Nanobody recognition of an AraC-type arabinose-binding domain

The target is an AraC-type arabinose-binding/dimerisation domain-containing protein from Balneolales.

Target sequence: MAVRCEITYPSGDQFPERGILSETVHKNDHTALVVMHLAPGEELNEHTSKFPVWIQTMDGQGVLKTPTEEHEMRPGTWIFLNPSEEHAVYPSGDRILRFALVIMK

Starting nanobody, numbered sequentially like the target: QVQLQESGGGLVQPGGSLRLSCAASGDFFWTLYAGWYRQSPGKQRELVATISSSGRTYHVYSVKGRFTISRENAKNAWYLQMNSLKPEDTGVYYCHAELVLEDDSWGQGTQVTVSS

In silico complex, binder last:
């Protein structure tokens, strides 16, 4: 079967037990789809992947920062990261921040 | 394809101190949680300490107040400062990373021996 269909549903305001949760929805030799969940007060600071990534905010609010830029994350926001771009993600407000990572290999 | 390398183990007298270092290399996106585990002879590997990407730490009761985990995200490194060491702390210490997209990654281990 050459088609894959994945359905994810928001879990509302339930926070991850450990504050940060990563769910790998799918991965293969060409791509990976991951859903991230960050409780308020958490953050992700990273060195970057070798691979380009689309980030799509699914729920909640936050900010994505690079050394030179700052972008608001609201449901429906798409942010593209070039390979090797440093970035950090900060939830804002009092709701869980959920976003999808589409990693292209 | 993340590789973890521990350093800083060795032989020390009771009451002494050691600092363990873990360096991560390879291709990875996010290290969600970094940590240290240890294994004494004849026992299962047990958690010692973890640190989140934001710096939130957890230490198991037996080391709380004596051991401190820290991390330098820019260097892809984390550390375990071990003070007031006891013979019970003897074992092989493994660094550990919980990663986005990948299975957990483990170092090869570094020996810590606390004896007179």
């Amino acid at each position: 079967m050459a088609v894959r269909c994945e359905i994810t549903y928001p879990s509302g305001d339930q926070f991850p037990e450990r504050g940060i949760l990563s769910e790998t929805v799918h991965k293969n030799d060409h791509t990976a789809l991951v859903v991230m969940h960050l409780a308020p007060g958490e953050e992700l600071n990273e060195h970057t992947s070798k691979f380009p990534v689309w980030i799509q905010t699914m729920d909640g609010q936050g900010v994505l920062k690079t050394p030179t830029e700052e972008h608001e994350m609201r449901p429906g926001t798409w942010i593209f990261l070039n390979p090797s771009e440093e970035h950090a993600v900060y939830p804002s407000g009092d709701r869980i921040l959920r976003f999808a990572l589409v990693i292209m290999k | 394809q993340v590789q973890l390398q521990e350093s800083g183990g060795g032989l020390v007298q009771p009451g002494g101190s050691l600092r363990l270092s873990c360096a991560a290399s390879g291709d990875f996106f996010w290290t969600l949680y970094a940590g240290w585990y240890r294994q004494s002879p004849g026992k299962q590997r047990e958690l010692v300490a973890t640190i989140s990407s934001s710096g939130r730490t957890y230490h198991v009761y037996s080391v709380k107040g004596r051991f401190t985990i820290s991390r330098e995200n820019a260097k892809n490194a984390w550390y375990l400062q071990m003070n007031s060491l006891k013979p019970e702390d003897t074992g092989v210490y493994y660094c550990h990373a919980e990663l986005v997209l990948e299975d957990d990654s483990w170092g090869q281990g570094t020996q810590v021996t606390v004896s007179s």

All structures and outcomes described here are computed predictions, and none has been measured.

The first trial makes Thr31Ser + Leu99Ile + Leu101Gly in the binder. Thr31 in CDR1 grazes target Glu46; in CDR3, Leu99 has no stable contact and Leu101 makes a backbone hydrogen bond to target Lys27. The variant ranks higher and becomes the reference, the design to beat. Ser31 and Ile99 make no lasting contacts, Gly101 lies lightly against the target strands around Ala32 and Val34, and binder Phe29 gains target Ile103. Removing bulk may let the binder settle closer, though no mutation can be credited alone.

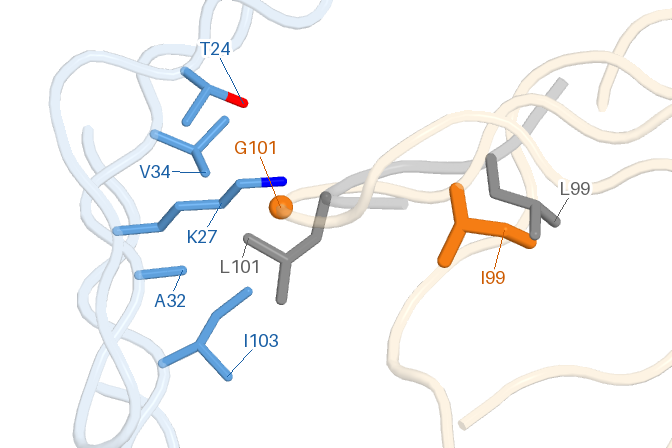
Leu101Gly and Leu99Ile with target Lys27, Ala32 and Val34, showing old side chains in gray, new ones in orange and target residues in blue. The close-ups each come from a single predicted structure, whose polar contacts are dashed; the text goes by what most predictions agree on, which may be fewer bonds.

Ser31Asp + Tyr33Arg changes the unengaged Ser31 and a tyrosine that packs against target Arg18 and Ile20 and hydrogen-bonds to their backbones. The pair is expected to hurt. Asp31 only brushes target His47, Arg33 finds no partner, and binder Glu98 loses its salt bridge to target Arg18. Replacing the ring with a positive charge beside that arginine is a plausible cause.

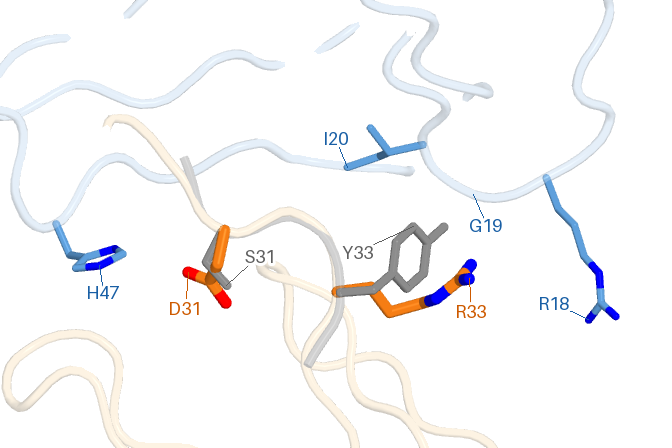
Tyr33Arg and Ser31Asp with target Arg18, Ile20 and His47.

Next comes Phe29Gln + Leu32Phe + Glu102Asp. Phe29 sits among target Ser49, Val53, His87, Leu101 and Ile103; Leu32 touches target Ile20, Ser22 and Met36; Glu102 pairs with target Lys105. This variant ranks lower. Phe32 adds target Leu44, but Gln29 trades its pocket for target Phe51, and the shorter Asp102 loses the salt bridge. Either loss could outweigh the added packing.

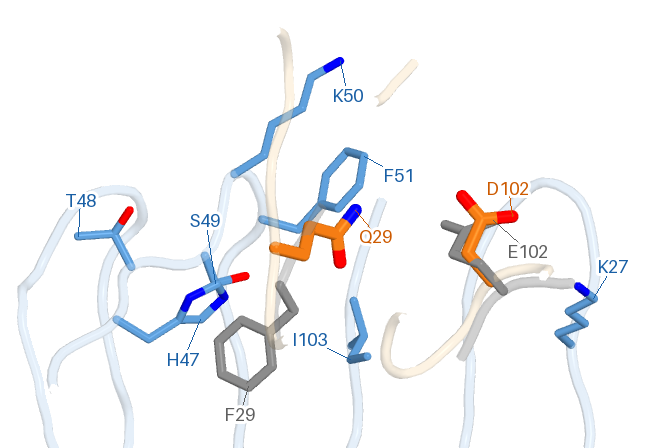
Phe29Gln and Glu102Asp with target Lys27, Ser49, Phe51 and Ile103.

Ser54Lys + Glu98Arg alters a CDR2 serine resting on target Glu43 and the glutamate paired with target Arg18. It is predicted to be severely damaging, and no reliable binding mode emerges. Lysine would seem to suit its acidic neighbours, so repulsion between Arg98 and target Arg18 is the more obvious, though unisolated, suspect.

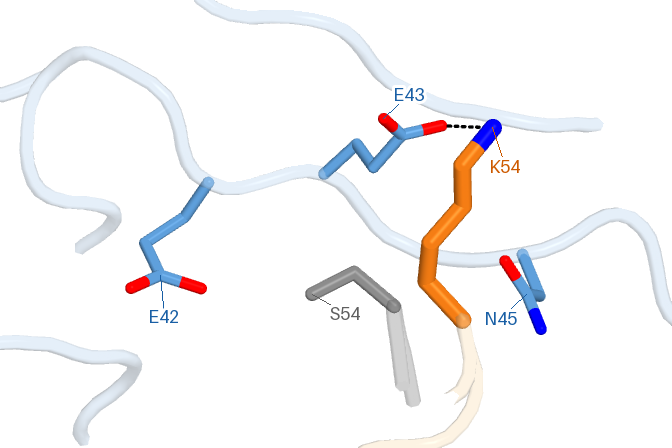
Ser54Lys with target Glu42, Glu43 and Asn45.

Phe29Tyr adds a hydroxyl to the ring lying against target Val53, His87, Leu101 and Ile103. It is predicted to be tolerated, without a gain, and Phe29 stays. The tyrosine keeps the packing and hydrogen-bonds to target His47 and His87, while binder Trp30 loses target Leu101. The new bonds may only repay the cost of taking the hydroxyl out of water.

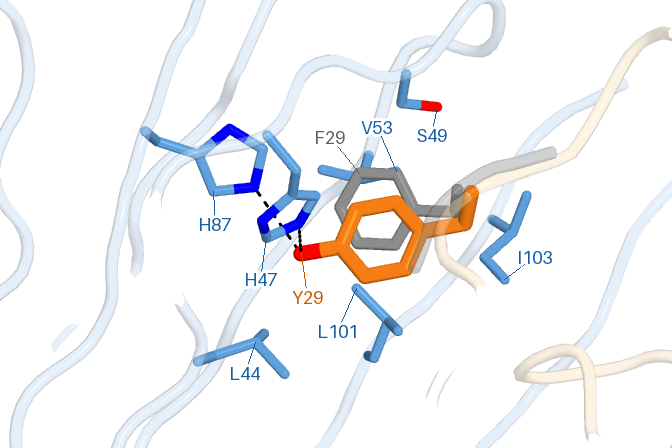
Phe29Tyr with target His47, Val53, His87, Leu101 and Ile103.

Gly101Met places a long side chain where glycine skims target Ser22, Thr24, Lys27, Ala32 and Val34. The design ranks much lower, with no dependable model of the complex. Space here is probably tight, although the starting leucine was accommodated, so size may not be the whole explanation.

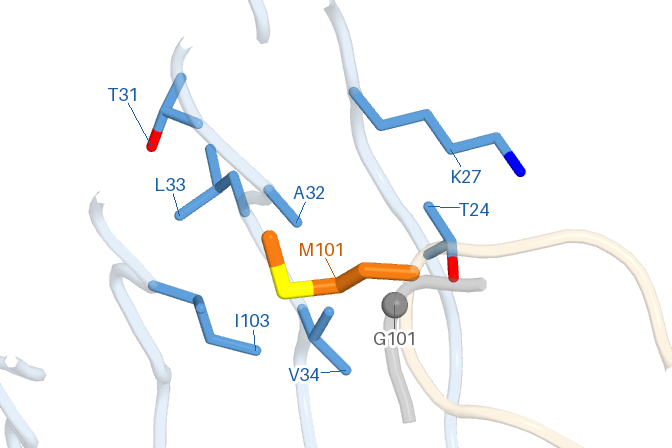
Gly101Met laid onto the earlier design's pose, with target Thr24, Lys27, Ala32 and Val34.

Glu98Asp shortens the binder's salt-bridge partner for target Arg18 by one methylene. The mutation is expected to hurt. Asp98 makes no stable contact, and binder Tyr33 also lets go of Arg18. In this reference, glutamate's reach apparently holds the arginine where the tyrosine can use it.

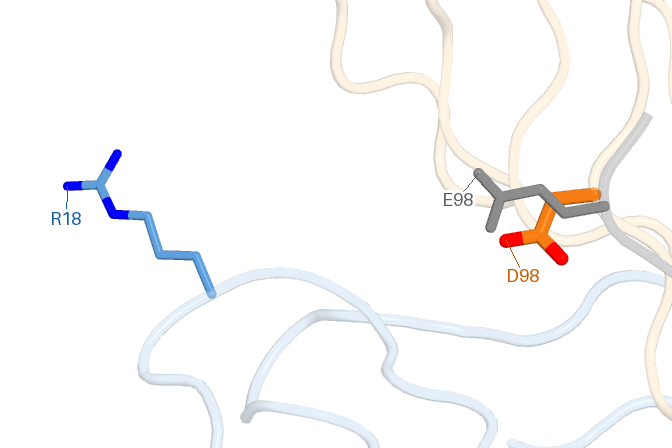
Glu98Asp with target Arg18.

Glu98Asp + Gly101His combines that shortening opposite target Arg18 with a ring at the glycine near target Ala32 and Val34. The variant ranks far lower and cannot be placed confidently on the target. Since Glu98Asp alone costs less, histidine probably adds to the damage, perhaps by crowding the strands.

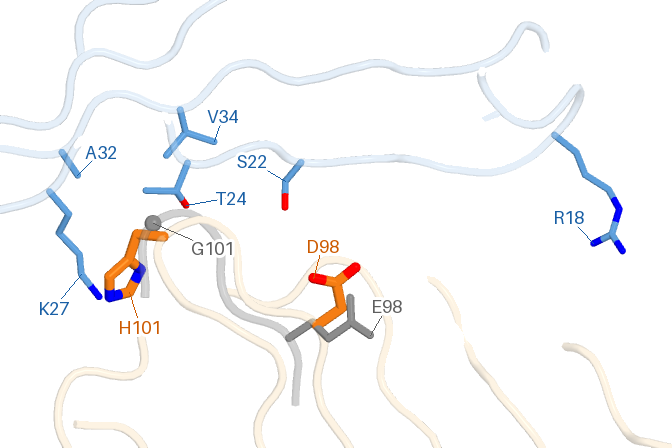
Gly101His and Glu98Asp with target Arg18, Lys27, Ala32 and Val34.

In Ser53Arg + Val100Leu, the original serine lightly touches target Glu43, Leu44 and Asn45, and the valine packs against target Val34 and Met36. The pair is predicted to be highly damaging, leaving the complex unresolved. Both side chains grow, and either could obstruct a close fit.

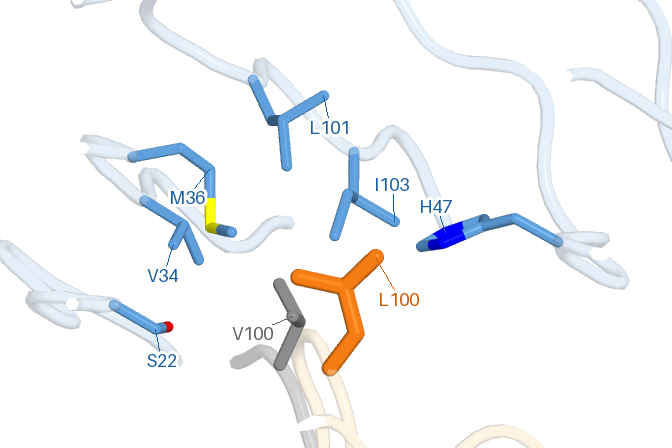
Val100Leu with target Ser22, Val34 and Met36.

Asp27Phe + Val100Trp replaces the same valine and a CDR1 aspartate that lies against target Lys50 and Phe51, forming a salt bridge with the lysine. This design ranks much lower and has no trustworthy pose. An ion pair is sacrificed, and tryptophan may be too large for the valine's hydrophobic seat.

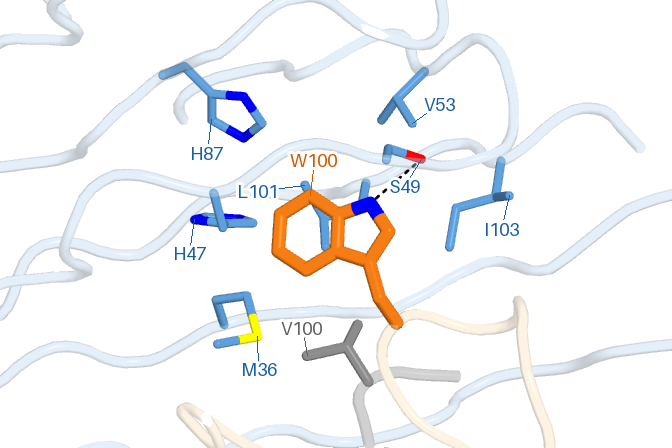
Val100Trp with target Met36, His47, Val53 and Leu101.

Leu32Pro changes the CDR1 residue touching target Ile20, Ser22 and Met36. It is predicted to be advantageous and enters the reference. Proline retains only Ile20, and binder Trp30 loses target Phe99 and Leu101, although binder Arg56 gains packing against target Glu42. The contacts do not explain the improvement; proline may restrain the loop in a favorable shape.

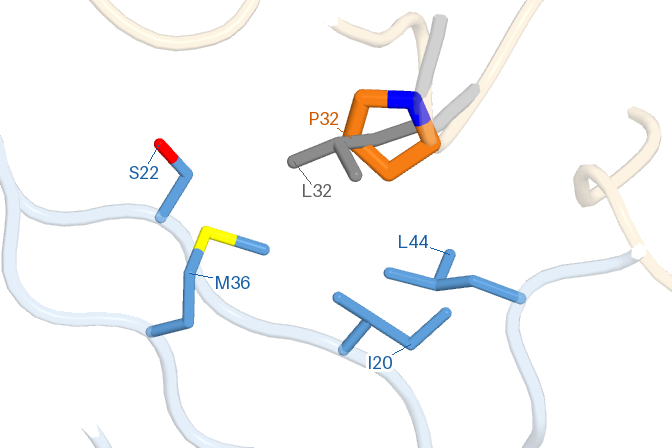
Leu32Pro with target Ile20, Ser22 and Met36.

Ser53Tyr enlarges a residue that now makes a backbone hydrogen bond to target Asn45. The variant ranks lower. Yet Tyr53 packs against target Leu44 and Asn45 and bonds to the backbones of Asn45 and Glu46, while binder Trp30 regains its lost contacts. These gains leave the drop unexplained, though a large residue may strain the fit against this loop.

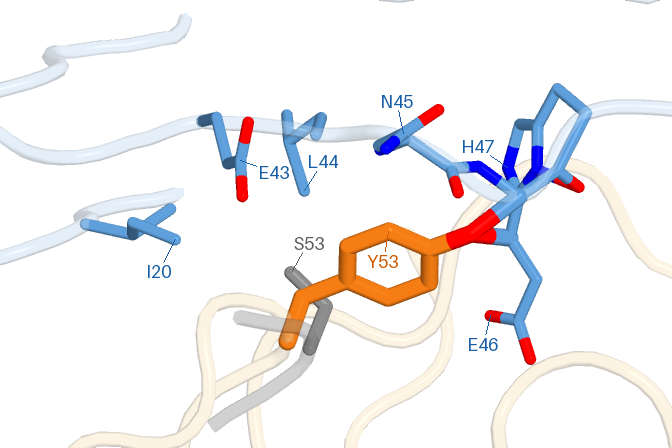
Ser53Tyr with target Leu44, Asn45 and Glu46.

Asp27Phe + Ser54Tyr puts rings in place of the aspartate paired with target Lys50 and the serine on target Glu43. Together they are expected to hurt. Phe27 keeps the packing without the salt bridge; Tyr54 lies against target Glu42 and Glu43 and hydrogen-bonds to Glu42; binder Ser53 loses its bond to target Asn45. The lost polar contacts may matter more than the added surface. A pose survives with Phe27 here, hinting that Val100Trp drove the earlier collapse.

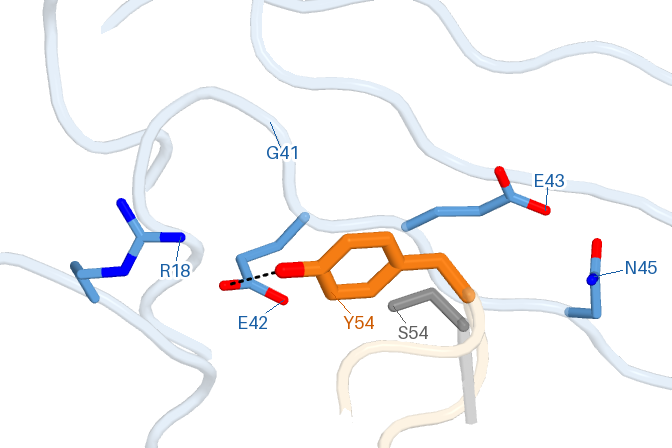
Ser54Tyr with target Glu42, Glu43 and Asn45.

Phe29Trp expands the ring in the pocket lined by target Val53, His87, Leu101 and Ile103. The ranking is essentially unchanged, and Phe29 is retained. Tryptophan exchanges target His87 for His47 and keeps the hydrophobic partners, suggesting that the pocket accepts aromatic rings of different sizes.

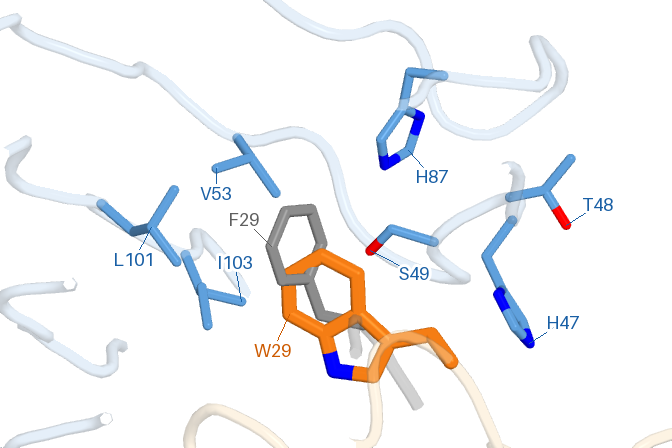
Phe29Trp with target His47, Val53, His87 and Ile103, the old binder laid onto the new pose.

Pro32Leu + Glu98Asp + Val100Met changes the proline on target Ile20, a glutamate that by now has no stable contact, and the valine on target Val34 and Met36. The combination is predicted to be severely damaging, and no convincing complex forms. Undoing the proline probably contributes. Every larger residue tried at binder position 100 has accompanied such a collapse, though always alongside other mutations.

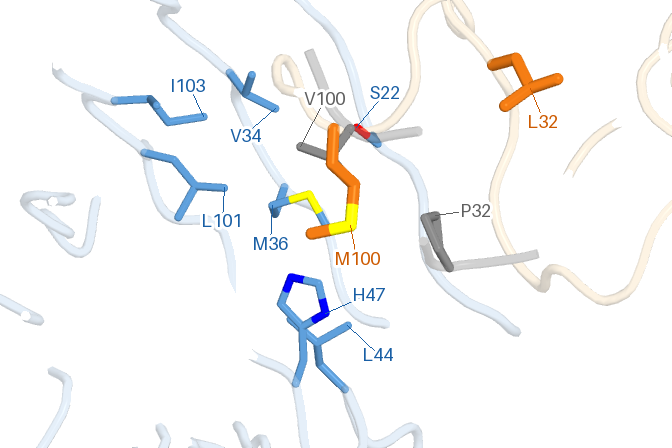
Val100Met and Pro32Leu with target Ser22, Val34 and Met36.

Phe28Glu puts a charge at a CDR1 position that only grazes target Ser49 and Phe51. The design ranks lower. Glu28 hydrogen-bonds to target Thr48, Ser84 and the Lys50 backbone, but binder Phe29 loses target Ser49 and Val53, and binder Asp27 loses target Phe51. The new bonds seem to draw the loop away from more valuable packing.

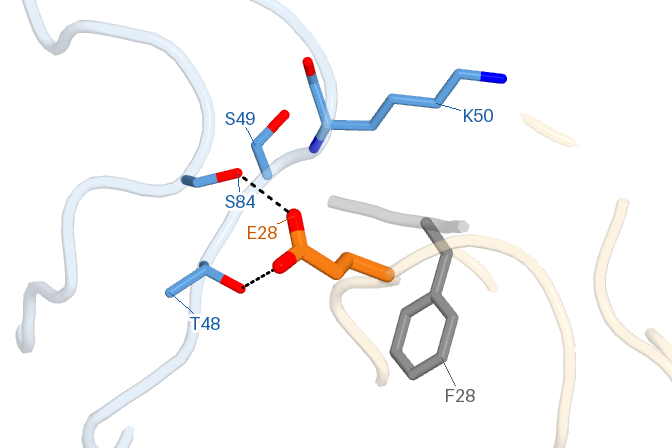
Phe28Glu with target Thr48, Lys50 and Ser84, the old binder laid onto the new pose.

Gly101Asp introduces an acid at the glycine lying lightly against target Lys27, Ala32 and Val34. It is expected to hurt. Asp101 forms salt bridges with target Lys27 and Lys105 and packs against target Val34 and Ile103, but binder Val100 loses Val34 and binder Asp27 loses its salt bridge to target Lys50. Even a chemically complementary side chain here appears to displace the rest of the interface.

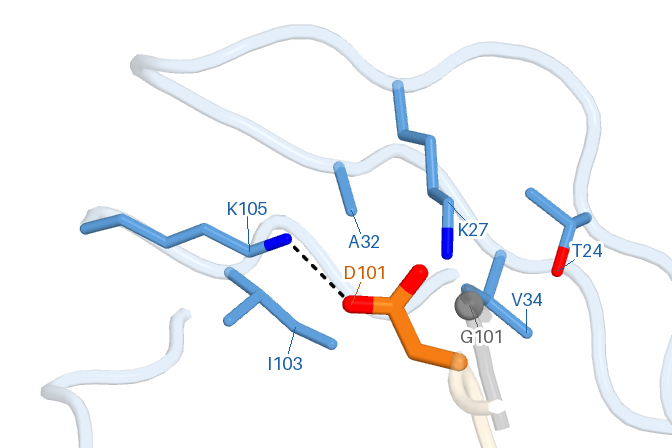
Gly101Asp with target Lys27, Val34, Ile103 and Lys105.

Asp103Glu lengthens the CDR3 acid paired with target Lys27. The mutation is predicted to be tolerated but neutral, so Asp103 stays. The salt bridge persists, probably because the flexible lysine can meet either acid.

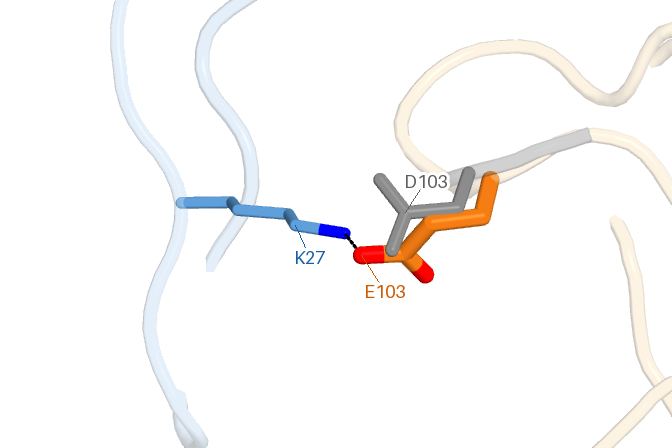
Asp103Glu with target Lys27.

Phe29Tyr + Trp30Phe changes the ring in the pocket around target Val53 and Ile103 and its neighbour, which rests on target Leu44 and His47. The variant ranks higher and becomes the reference. Tyr29 again hydrogen-bonds to target His47 and His87, and Phe30 keeps both of tryptophan's partners, while binder Arg56 loses packing against target Glu42. Phe29Tyr alone was neutral in an earlier reference, so the smaller Phe30 may fit better or make room for the hydroxyl; the pair is not separated in this background.

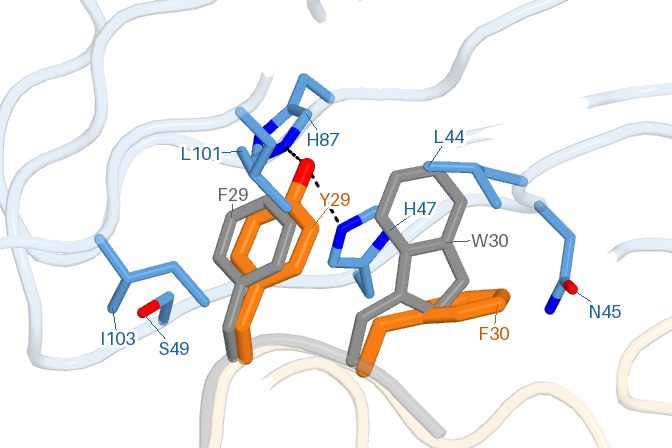
Phe29Tyr and Trp30Phe with target Leu44, His47, His87 and Ile103.

This is the best design overall, ranking far above the start with a confidently predicted interface. It carries Phe29Tyr + Trp30Phe + Thr31Ser + Leu32Pro + Leu99Ile + Leu101Gly.

Final sequence: QVQLQESGGGLVQPGGSLRLSCAASGDFYFSPYAGWYRQSPGKQRELVATISSSGRTYHVYSVKGRFTISRENAKNAWYLQMNSLKPEDTGVYYCHAEIVGEDDSWGQGTQVTVSS

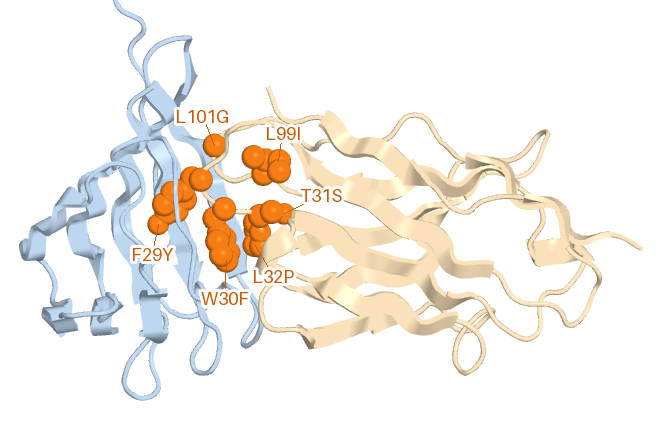
The final complex, with the target in pale blue, the binder in pale orange and side chains that differ from the start as orange spheres.

Against this target, the predictions favor an aromatic core flanked by compact residues. Binder position 29 wants a ring against target Val53, Leu101 and Ile103, best as tyrosine bonded to target His47 and His87, with Phe30 beside it on target Leu44. Binder Pro32 and Tyr33 cover target Ile20. On the target strands around Val34 and Met36, the preferred binder residues are valine at 100 and glycine at 101, and serines at 53 and 54 suit the target loop from Glu43 to Asn45.

Around this core, the models favor matched charges: binder Asp27 with target Lys50, binder Arg56 with target Glu42, binder Glu102 with target Lys105, and either acid at binder 103 with target Lys27. Binder Glu98 is best kept, although its bridge to target Arg18 does not persist. The predictions argue against positive charge near that arginine, bulk at binder positions 53, 100 and 101, and new polar contacts gained at the expense of existing packing.